The target is a BrnT family toxin from Actinomycetota, possibly a single domain of it. The binding site spans an exposed face of its β-strands and the adjoining helices and loops, where hydrophobic side chains lie among acidic and basic ones. The binder is a 125-residue nanobody.

Target sequence: MEIHSSALKHGVAVEDIEHAVRNAMVTDELDDDLRLYVGATRSASLLEVIVVVRGGKRSELAIHAKPMRKKYRRLLAGG

Starting nanobody sequence: EVQLLESGGGLVQPGGSLRLSCAASGRTDGIELMGWFRQAPGKGREFVATIIWDDGDTYYGDSVKGRFTISRDNSKNTAYLQMNSLRAEDTAVYYCAAGVLYIGPGGGLGASSYWGQGTQVTVSS

Co-folded model of the target and the binder:
Amino acid sequence: MEIHSSALKHGVAVEDIEHAVRNAMVTDELDDDLRLYVGATRSASLLEVIVVVRGGKRSELAIHAKPMRKKYRRLLAGG
Amino acid sequence: EVQLLESGGGLVQPGGSLRLSCAASGRTDGIELMGWFRQAPGKGREFVATIIWDDGDTYYGDSVKGRFTISRDNSKNTAYLQMNSLRAEDTAVYYCAAGVLYIGPGGGLGASSYWGQGTQVTVSS
């Protein structure tokens, strides 16, 4: 998986983005080409990651990654 | 629970411009992204553009880079697709889509996509 520079603007490490996508607990696919993931970093914090699937190579490009919003984090931690 | 209403399609000559709108209503506080896809007759649906709702970052399909611009108005929960330098191969039904995170009835985190009805764009001389 490749990481676009826009995915790094919130200070999330590349390895944590890859971990969160690989081990995603929530996924949604918009026509296979645009994907929304929620998954944990290596330190168990949660990320929201947006990925595009490029062309005929079917290569994935992460274009956005940010810490999960606090309202969701509290719920998952309590559950 | 999110409804998407598309507008702005129509007939235009090659080289012309159109602007599509997609207004979101309902439970819109969970929107993480909006975007457009298109489908020409006899072809599969193709990704066009997306905008990340909270920071405004954009990404475009290769076939439209430099000609199309996606933007948003957060106060109206509306995304816009400005289509310039239109070509015959841009003829398609354009579908707006939104990716949404939500907390389900059992309290668990879920994700869902919502789609507009589609609007026809025809580029013909």

Residues are numbered sequentially along each chain, not by an antibody scheme. All structures and binding effects described here are computed, and none is measured. Each design adds substitutions to the current lead, initially the starting nanobody, and is compared with it.

## Design 1

With p.Ala98Leu + p.Leu101Phe in CDR3, the design ranks lower. In the lead, Ala98 only grazes target Leu30, whereas Leu101 nestles against target Leu36, Val38, Glu48 and Tyr72 and hydrogen-bonds to Tyr72 through its backbone. The variant has no reliable pose. A rigid ring may fit poorly there, but the two enlargements cannot be judged separately.

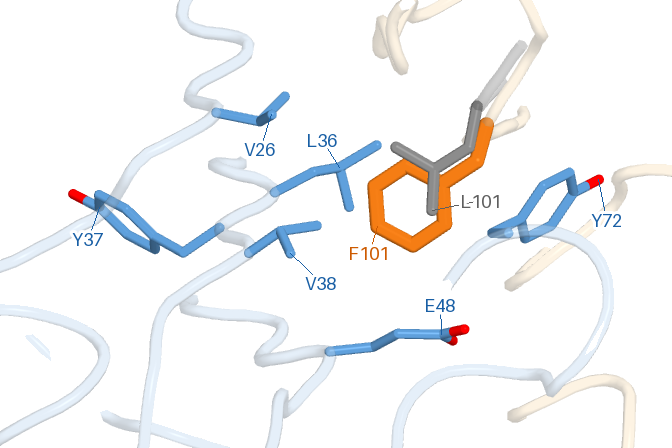
Binder p.Leu101Phe near target Leu36, Val38, Glu48 and Tyr72, with the old side chain gray, the new one orange and target residues blue. The close-ups each come from a single predicted structure, whose polar contacts are dashed; only those that persist from model to model count as bonds in the text.

## Design 2

The CDR3 substitution p.Ile103Val is predicted to weaken binding. Ile103 rests against Leu75 on a target helix. Valine is one carbon shorter and may not reach as well, although the variant's placement is too uncertain to confirm a lost contact.

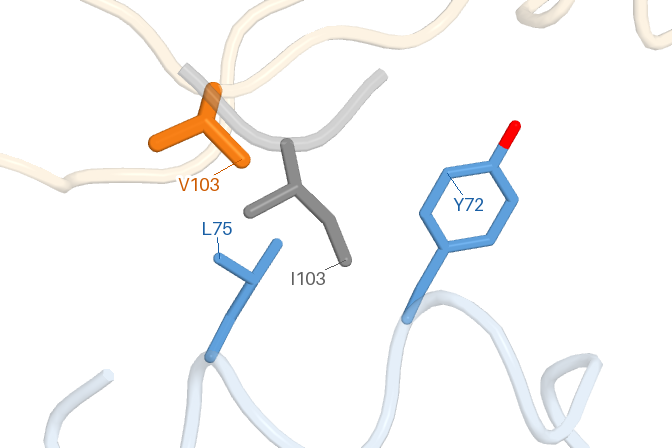
Binder p.Ile103Val beside target Tyr72 and Leu75.

## Design 3

Predicted binding is much weaker with p.Thr50Asn in CDR2. Thr50 lies against target Leu34, and the variant yields no dependable complex. Asparagine lacks threonine's methyl group and presumably offers a polar amide to a leucine that cannot hydrogen-bond with it.

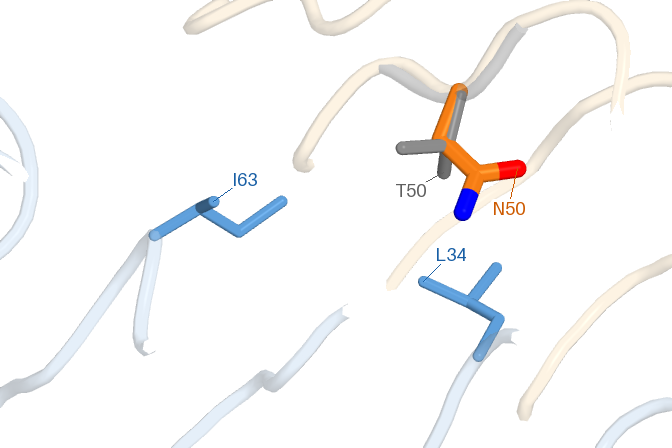
Binder p.Thr50Asn, overlaid on the lead's pose, with target Leu34 and Ile63.

## Design 4

The pair p.Leu33Arg + p.Asp55Asn ranks far lower. Leu33 in CDR1 contacts target Leu30 and Ile50, and Asp55 in CDR2 hydrogen-bonds to target His64. One substitution brings a charge to a hydrophobic patch, while the other removes a charge near the histidine. Either could be responsible, and the new contacts are unresolved.

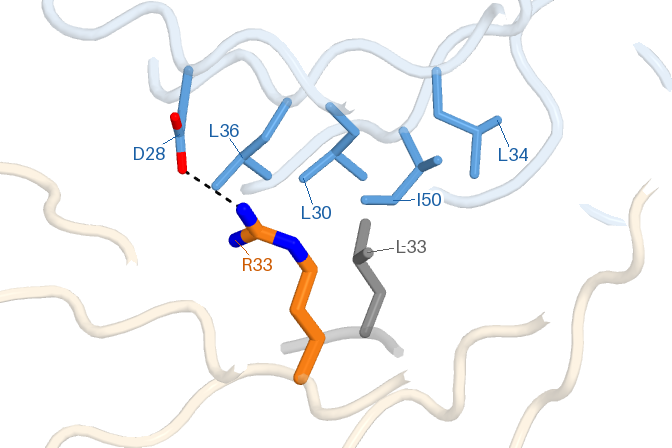
Binder p.Leu33Arg among target Leu30, Leu34, Leu36 and Ile50.

## Design 5

Combining p.Leu33Pro + p.Tyr102Phe is predicted to diminish binding greatly. Proline shortens the side chain that meets target Leu30 and Ile50 and constrains the CDR1 backbone. Tyr102 in CDR3 has no persistent target contact, so proline is the likelier cause. That remains an inference, since neither substitution is tested alone and the variant does not dock convincingly.

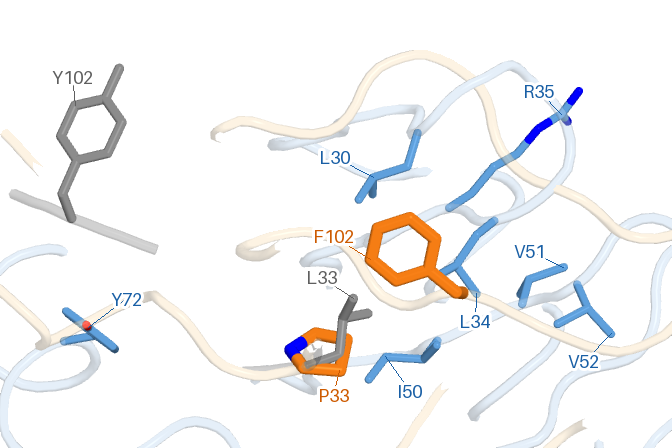
Binder p.Leu33Pro + p.Tyr102Phe, superposed on the lead's pose, with target Leu30, Leu34, Ile50 and Tyr72.

## Design 6

A design carrying p.Asp55Trp + p.Ser113Tyr ranks far lower. Asp55 hydrogen-bonds to target His64, while Ser113 in CDR3 touches target Leu30 and makes a backbone hydrogen bond to target Asp28. No trustworthy pose emerges with aromatic rings replacing these small polar groups. Crowding at either position, or loss of the acid, could account for the result.

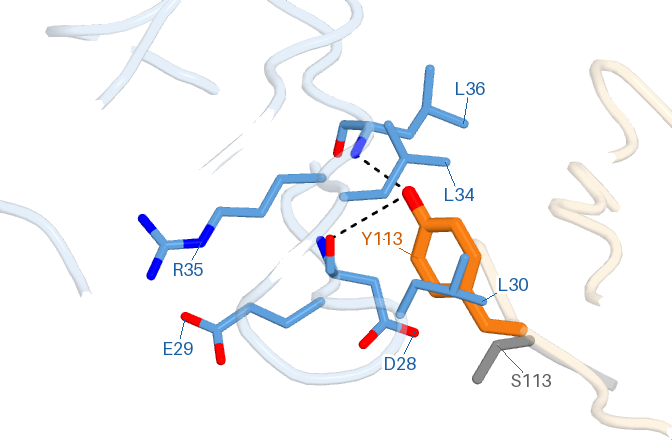
Binder p.Ser113Tyr near target Asp28, Glu29 and Leu30.

## Design 7

On its own, p.Leu101Met is predicted to be very harmful. Methionine is hydrophobic and similar in size to leucine, yet the variant cannot be placed with confidence. The surface formed by target Leu36, Val38, Glu48 and Tyr72 appears to prefer leucine's branched shape to a flexible, linear chain.

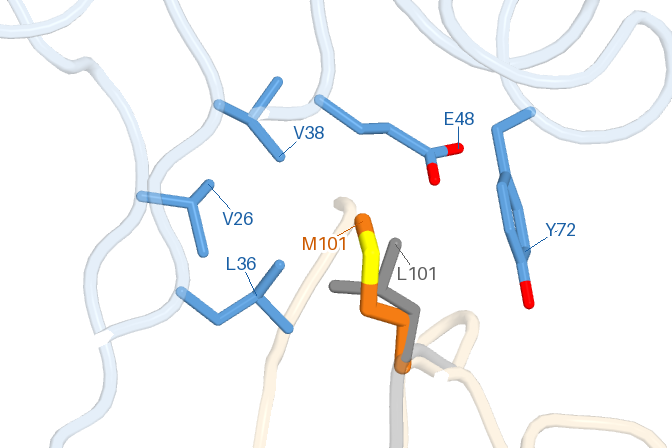
Binder p.Leu101Met with target Leu36, Val38, Glu48 and Tyr72.

## Design 8

The CDR3 substitution p.Ser112Arg leaves predicted binding about unchanged. Arginine, like serine, only brushes target Asp28 and forms no salt bridge. Binder Ser113 gains a hydrogen bond to Asp28, but binder Arg45, Phe47 and Tyr59 lose packing against target Asp31, Asp33 and Leu61, respectively. These shifts may offset one another, and the starting nanobody remains the current lead.

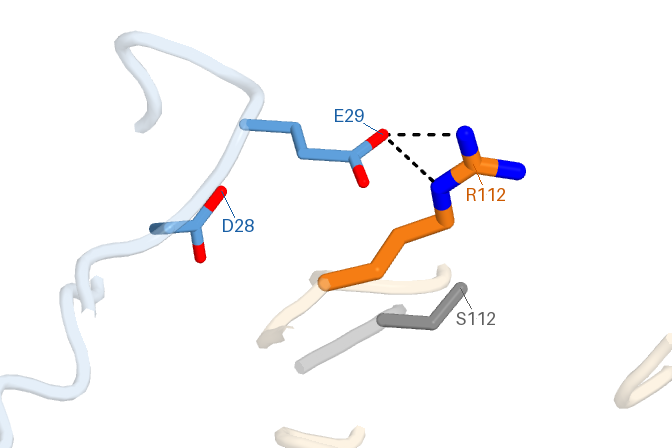
Binder p.Ser112Arg beside target Asp28 and Glu29.

## Design 9

With p.Ser113Ala, the design ranks lower and its binding mode is uncertain. Ser113 touches target Leu30 and bonds to target Asp28 through its backbone, which alanine could also do. The old contacts therefore do not fully explain the decline, though a polar side chain may suit this acidic edge.

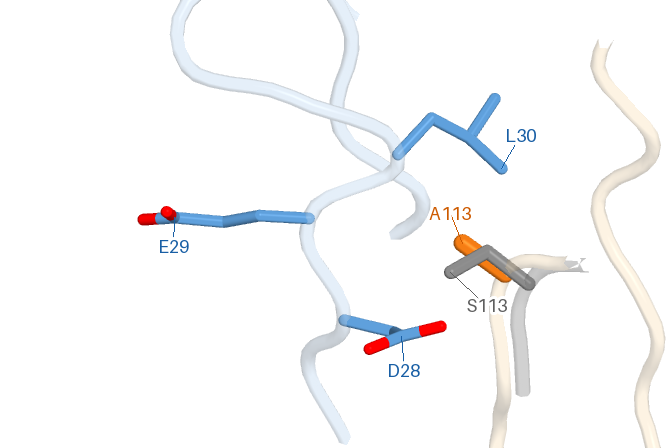
Binder p.Ser113Ala near target Asp28, Glu29 and Leu30.

## Design 10

Together, p.Asp57Leu + p.Leu109Asp are predicted to weaken binding severely. Asp57 in CDR2 forms a salt bridge with target Lys9, and Leu109 in CDR3 sits against target Val26, Tyr72 and Leu76. Leucine cannot pair with the lysine, and aspartate would be costly to bury among hydrophobic groups. Both are plausible causes, and no credible pose distinguishes them.

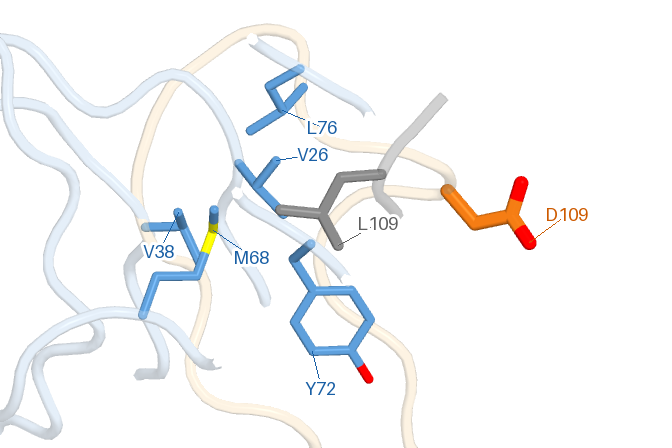
Binder p.Leu109Asp, laid onto the lead's pose, among target Val26, Val38, Met68, Tyr72 and Leu76.

## Design 11

Predicted binding is weaker for p.Leu33Phe + p.Gly99Arg. In the lead, Leu33 meets target Leu30 and Ile50, while Gly99 in CDR3 lightly touches target Leu30 and Leu36. The variant's contacts cannot be assigned. Both substitutions add bulk around Leu30, and arginine also brings a charge, so crowding or poor solvation may contribute.

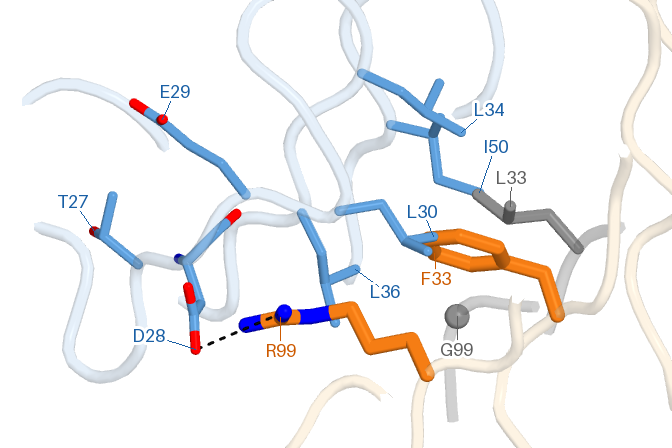
Binder p.Leu33Phe + p.Gly99Arg with target Asp28, Leu30, Leu36 and Ile50.

## Design 12

The substitution p.Asp55Glu is predicted to strengthen binding. Where aspartate hydrogen-bonds to target His64, glutamate lies against that ring, hydrogen-bonds to target His10 and forms a salt bridge with target Lys66. The extra methylene apparently carries the charge farther into this histidine- and lysine-rich patch, although binder Asp54 loses its packing against Lys66. This design becomes the current lead.

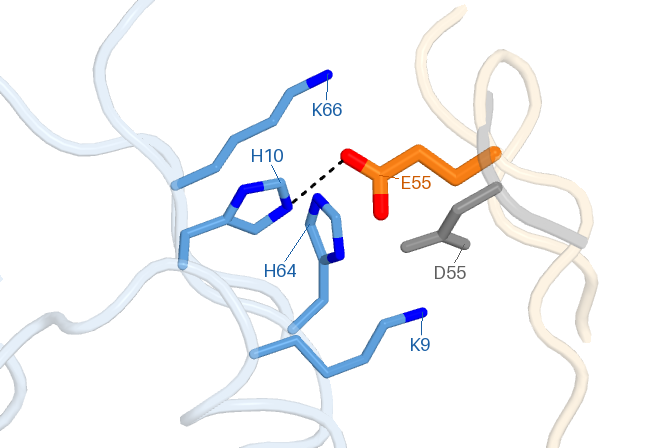
Binder p.Asp55Glu among target Lys9, His10, His64 and Lys66.

## Design 13

At the same position, p.Glu55Asn ranks far lower and gives no well-defined complex. Asparagine is shorter and neutral, so it cannot reproduce the salt bridge to target Lys66 and may not reach target His10. Together with the aspartate result, this suggests that both charge and reach matter. Glu55 is retained.

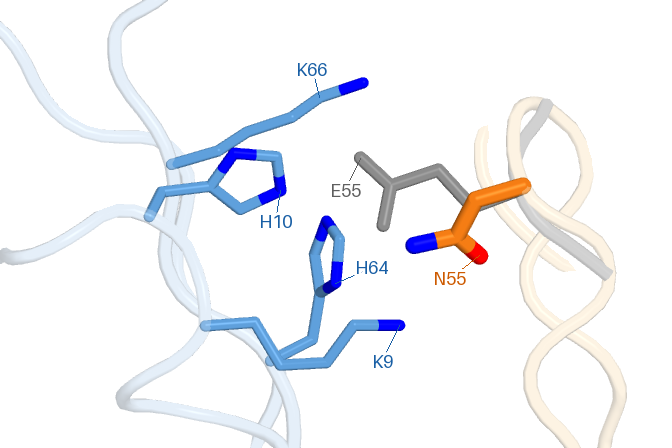
Binder p.Glu55Asn, overlaid on the lead's pose, with target Lys9, His10, His64 and Lys66.

## Design 14

Introducing p.Gly99Leu is predicted to boost binding. Glycine scarcely reaches target Asp28, Leu30 and Leu36, whereas leucine settles against Asp28, Glu29 and Leu30, probably filling vacant space. The surroundings rearrange: binder Ala97 gains contact with Leu30 as binder Leu33 and Ser113 lose it. Framework Phe37 trades target Asp31 for Asp33, and framework Phe47 gains target Leu34. The current lead now carries Glu55 and Leu99.

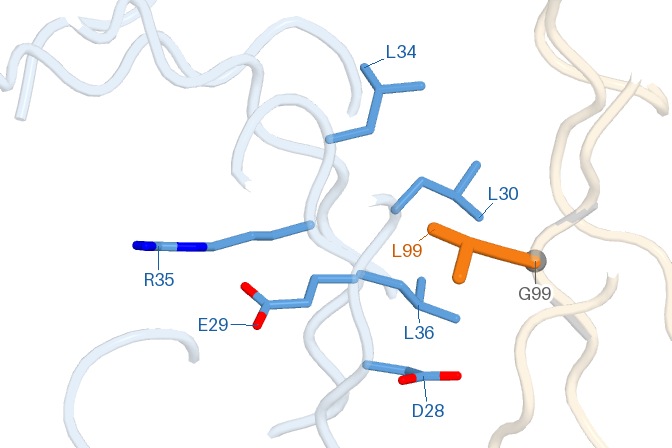
Binder p.Gly99Leu beside target Asp28, Glu29, Leu30 and Leu36.

## Design 15

With p.Glu32Tyr in CDR1, predicted binding is much weaker. Glu32 touches target Leu36 and forms a salt bridge with target Arg69, despite lying near the like-charged target Glu48. Tyrosine contacts Leu36, Glu48 and Ile50 and hydrogen-bonds to Glu48, but gives up the salt bridge, and binder Asp54 pairs with Arg69 instead. Binder Phe47 loses target Asp33 and Leu34, and binder Ile52 loses target Ile50. These losses seem to outweigh the local gains, and Glu32 stays.

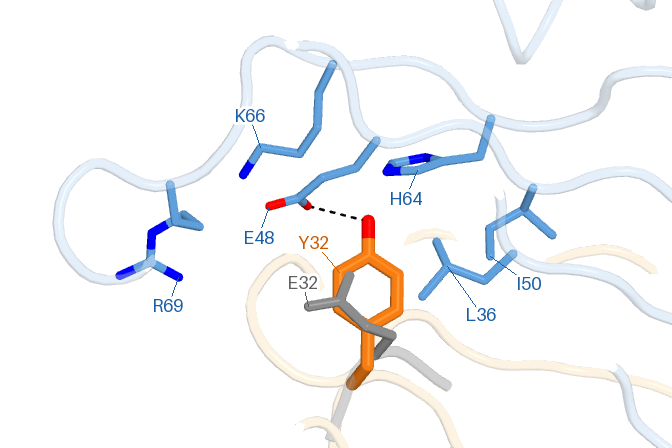
Binder p.Glu32Tyr with target Leu36, Glu48, Ile50 and Arg69.

## Design 16

The pair p.Tyr59Trp + p.Ser113Asn ranks higher. In CDR2, Tyr59 contacts target Val52 and Ile63, and the larger tryptophan also covers target His4 and Leu61. Asn113 keeps serine's backbone hydrogen bond to target Asp28, adds side-chain bonds to Asp28 and the Glu29 backbone, and rests against Asp28 and Leu30. Either the broader ring or the amide could supply the gain, and both are carried forward.

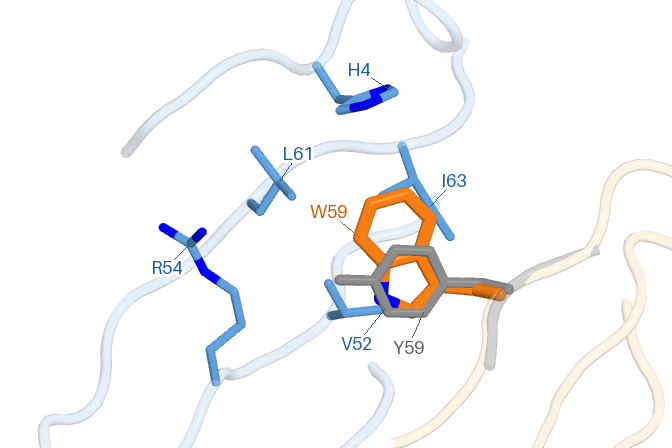
Binder p.Tyr59Trp near target His4, Val52, Leu61 and Ile63.

## The resulting nanobody

The best design is Design 16, carrying p.Asp55Glu + p.Tyr59Trp + p.Gly99Leu + p.Ser113Asn. It ranks far higher than the starting nanobody, and its interface is predicted with confidence.

Final nanobody sequence: EVQLLESGGGLVQPGGSLRLSCAASGRTDGIELMGWFRQAPGKGREFVATIIWDEGDTWYGDSVKGRFTISRDNSKNTAYLQMNSLRAEDTAVYYCAALVLYIGPGGGLGASNYWGQGTQVTVSS

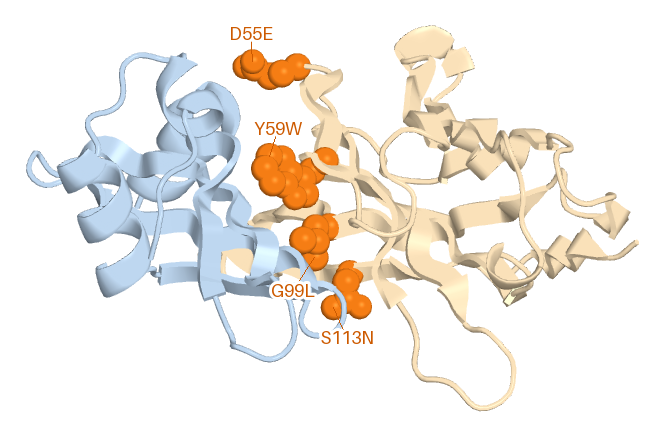
The final complex, with the target pale blue, the binder pale orange and side chains that differ from the start as orange spheres.

## What the predictions favor

The predictions favor closely fitted hydrophobic side chains across the target's strands and adjacent helix. In CDR3, binder Leu101 meets target Leu36, Val38 and Tyr72, Ile103 reaches Tyr72 and Leu75, and Leu109 covers Val26, Val38, Met68, Tyr72 and Leu76. Target Leu30 is surrounded by binder Ala97, Leu99 and framework Phe37 and Trp115. Binder Thr50 and Phe47 meet target Leu34, while binder Leu33 and Ile52 meet target Ile50.

Acidic binder residues suit the basic rim. In the final model, binder Asp29 pairs with target Lys71, Glu32 with Arg69 and Asp54 with Lys66. Binder Glu55 and Asp57 both pair with target Lys9, and Glu55 also engages His10 and His64. At the acidic edge, framework Arg45 pairs with target Asp31. A broad aromatic at binder position 59 and a compact polar amide at 113 are favored as a pair.

The predictions argue against shortening Ile103, replacing Leu101 with methionine, putting asparagine at 50 or 55, reducing 113 to alanine, or trading Glu32 for tyrosine. Replacing Leu33 or placing a charge at 99 or 109 also looks unfavorable, though that evidence comes only from paired substitutions. Added length or bulk is favored where it fills a gap or reaches a polar partner while sparing the existing salt bridges.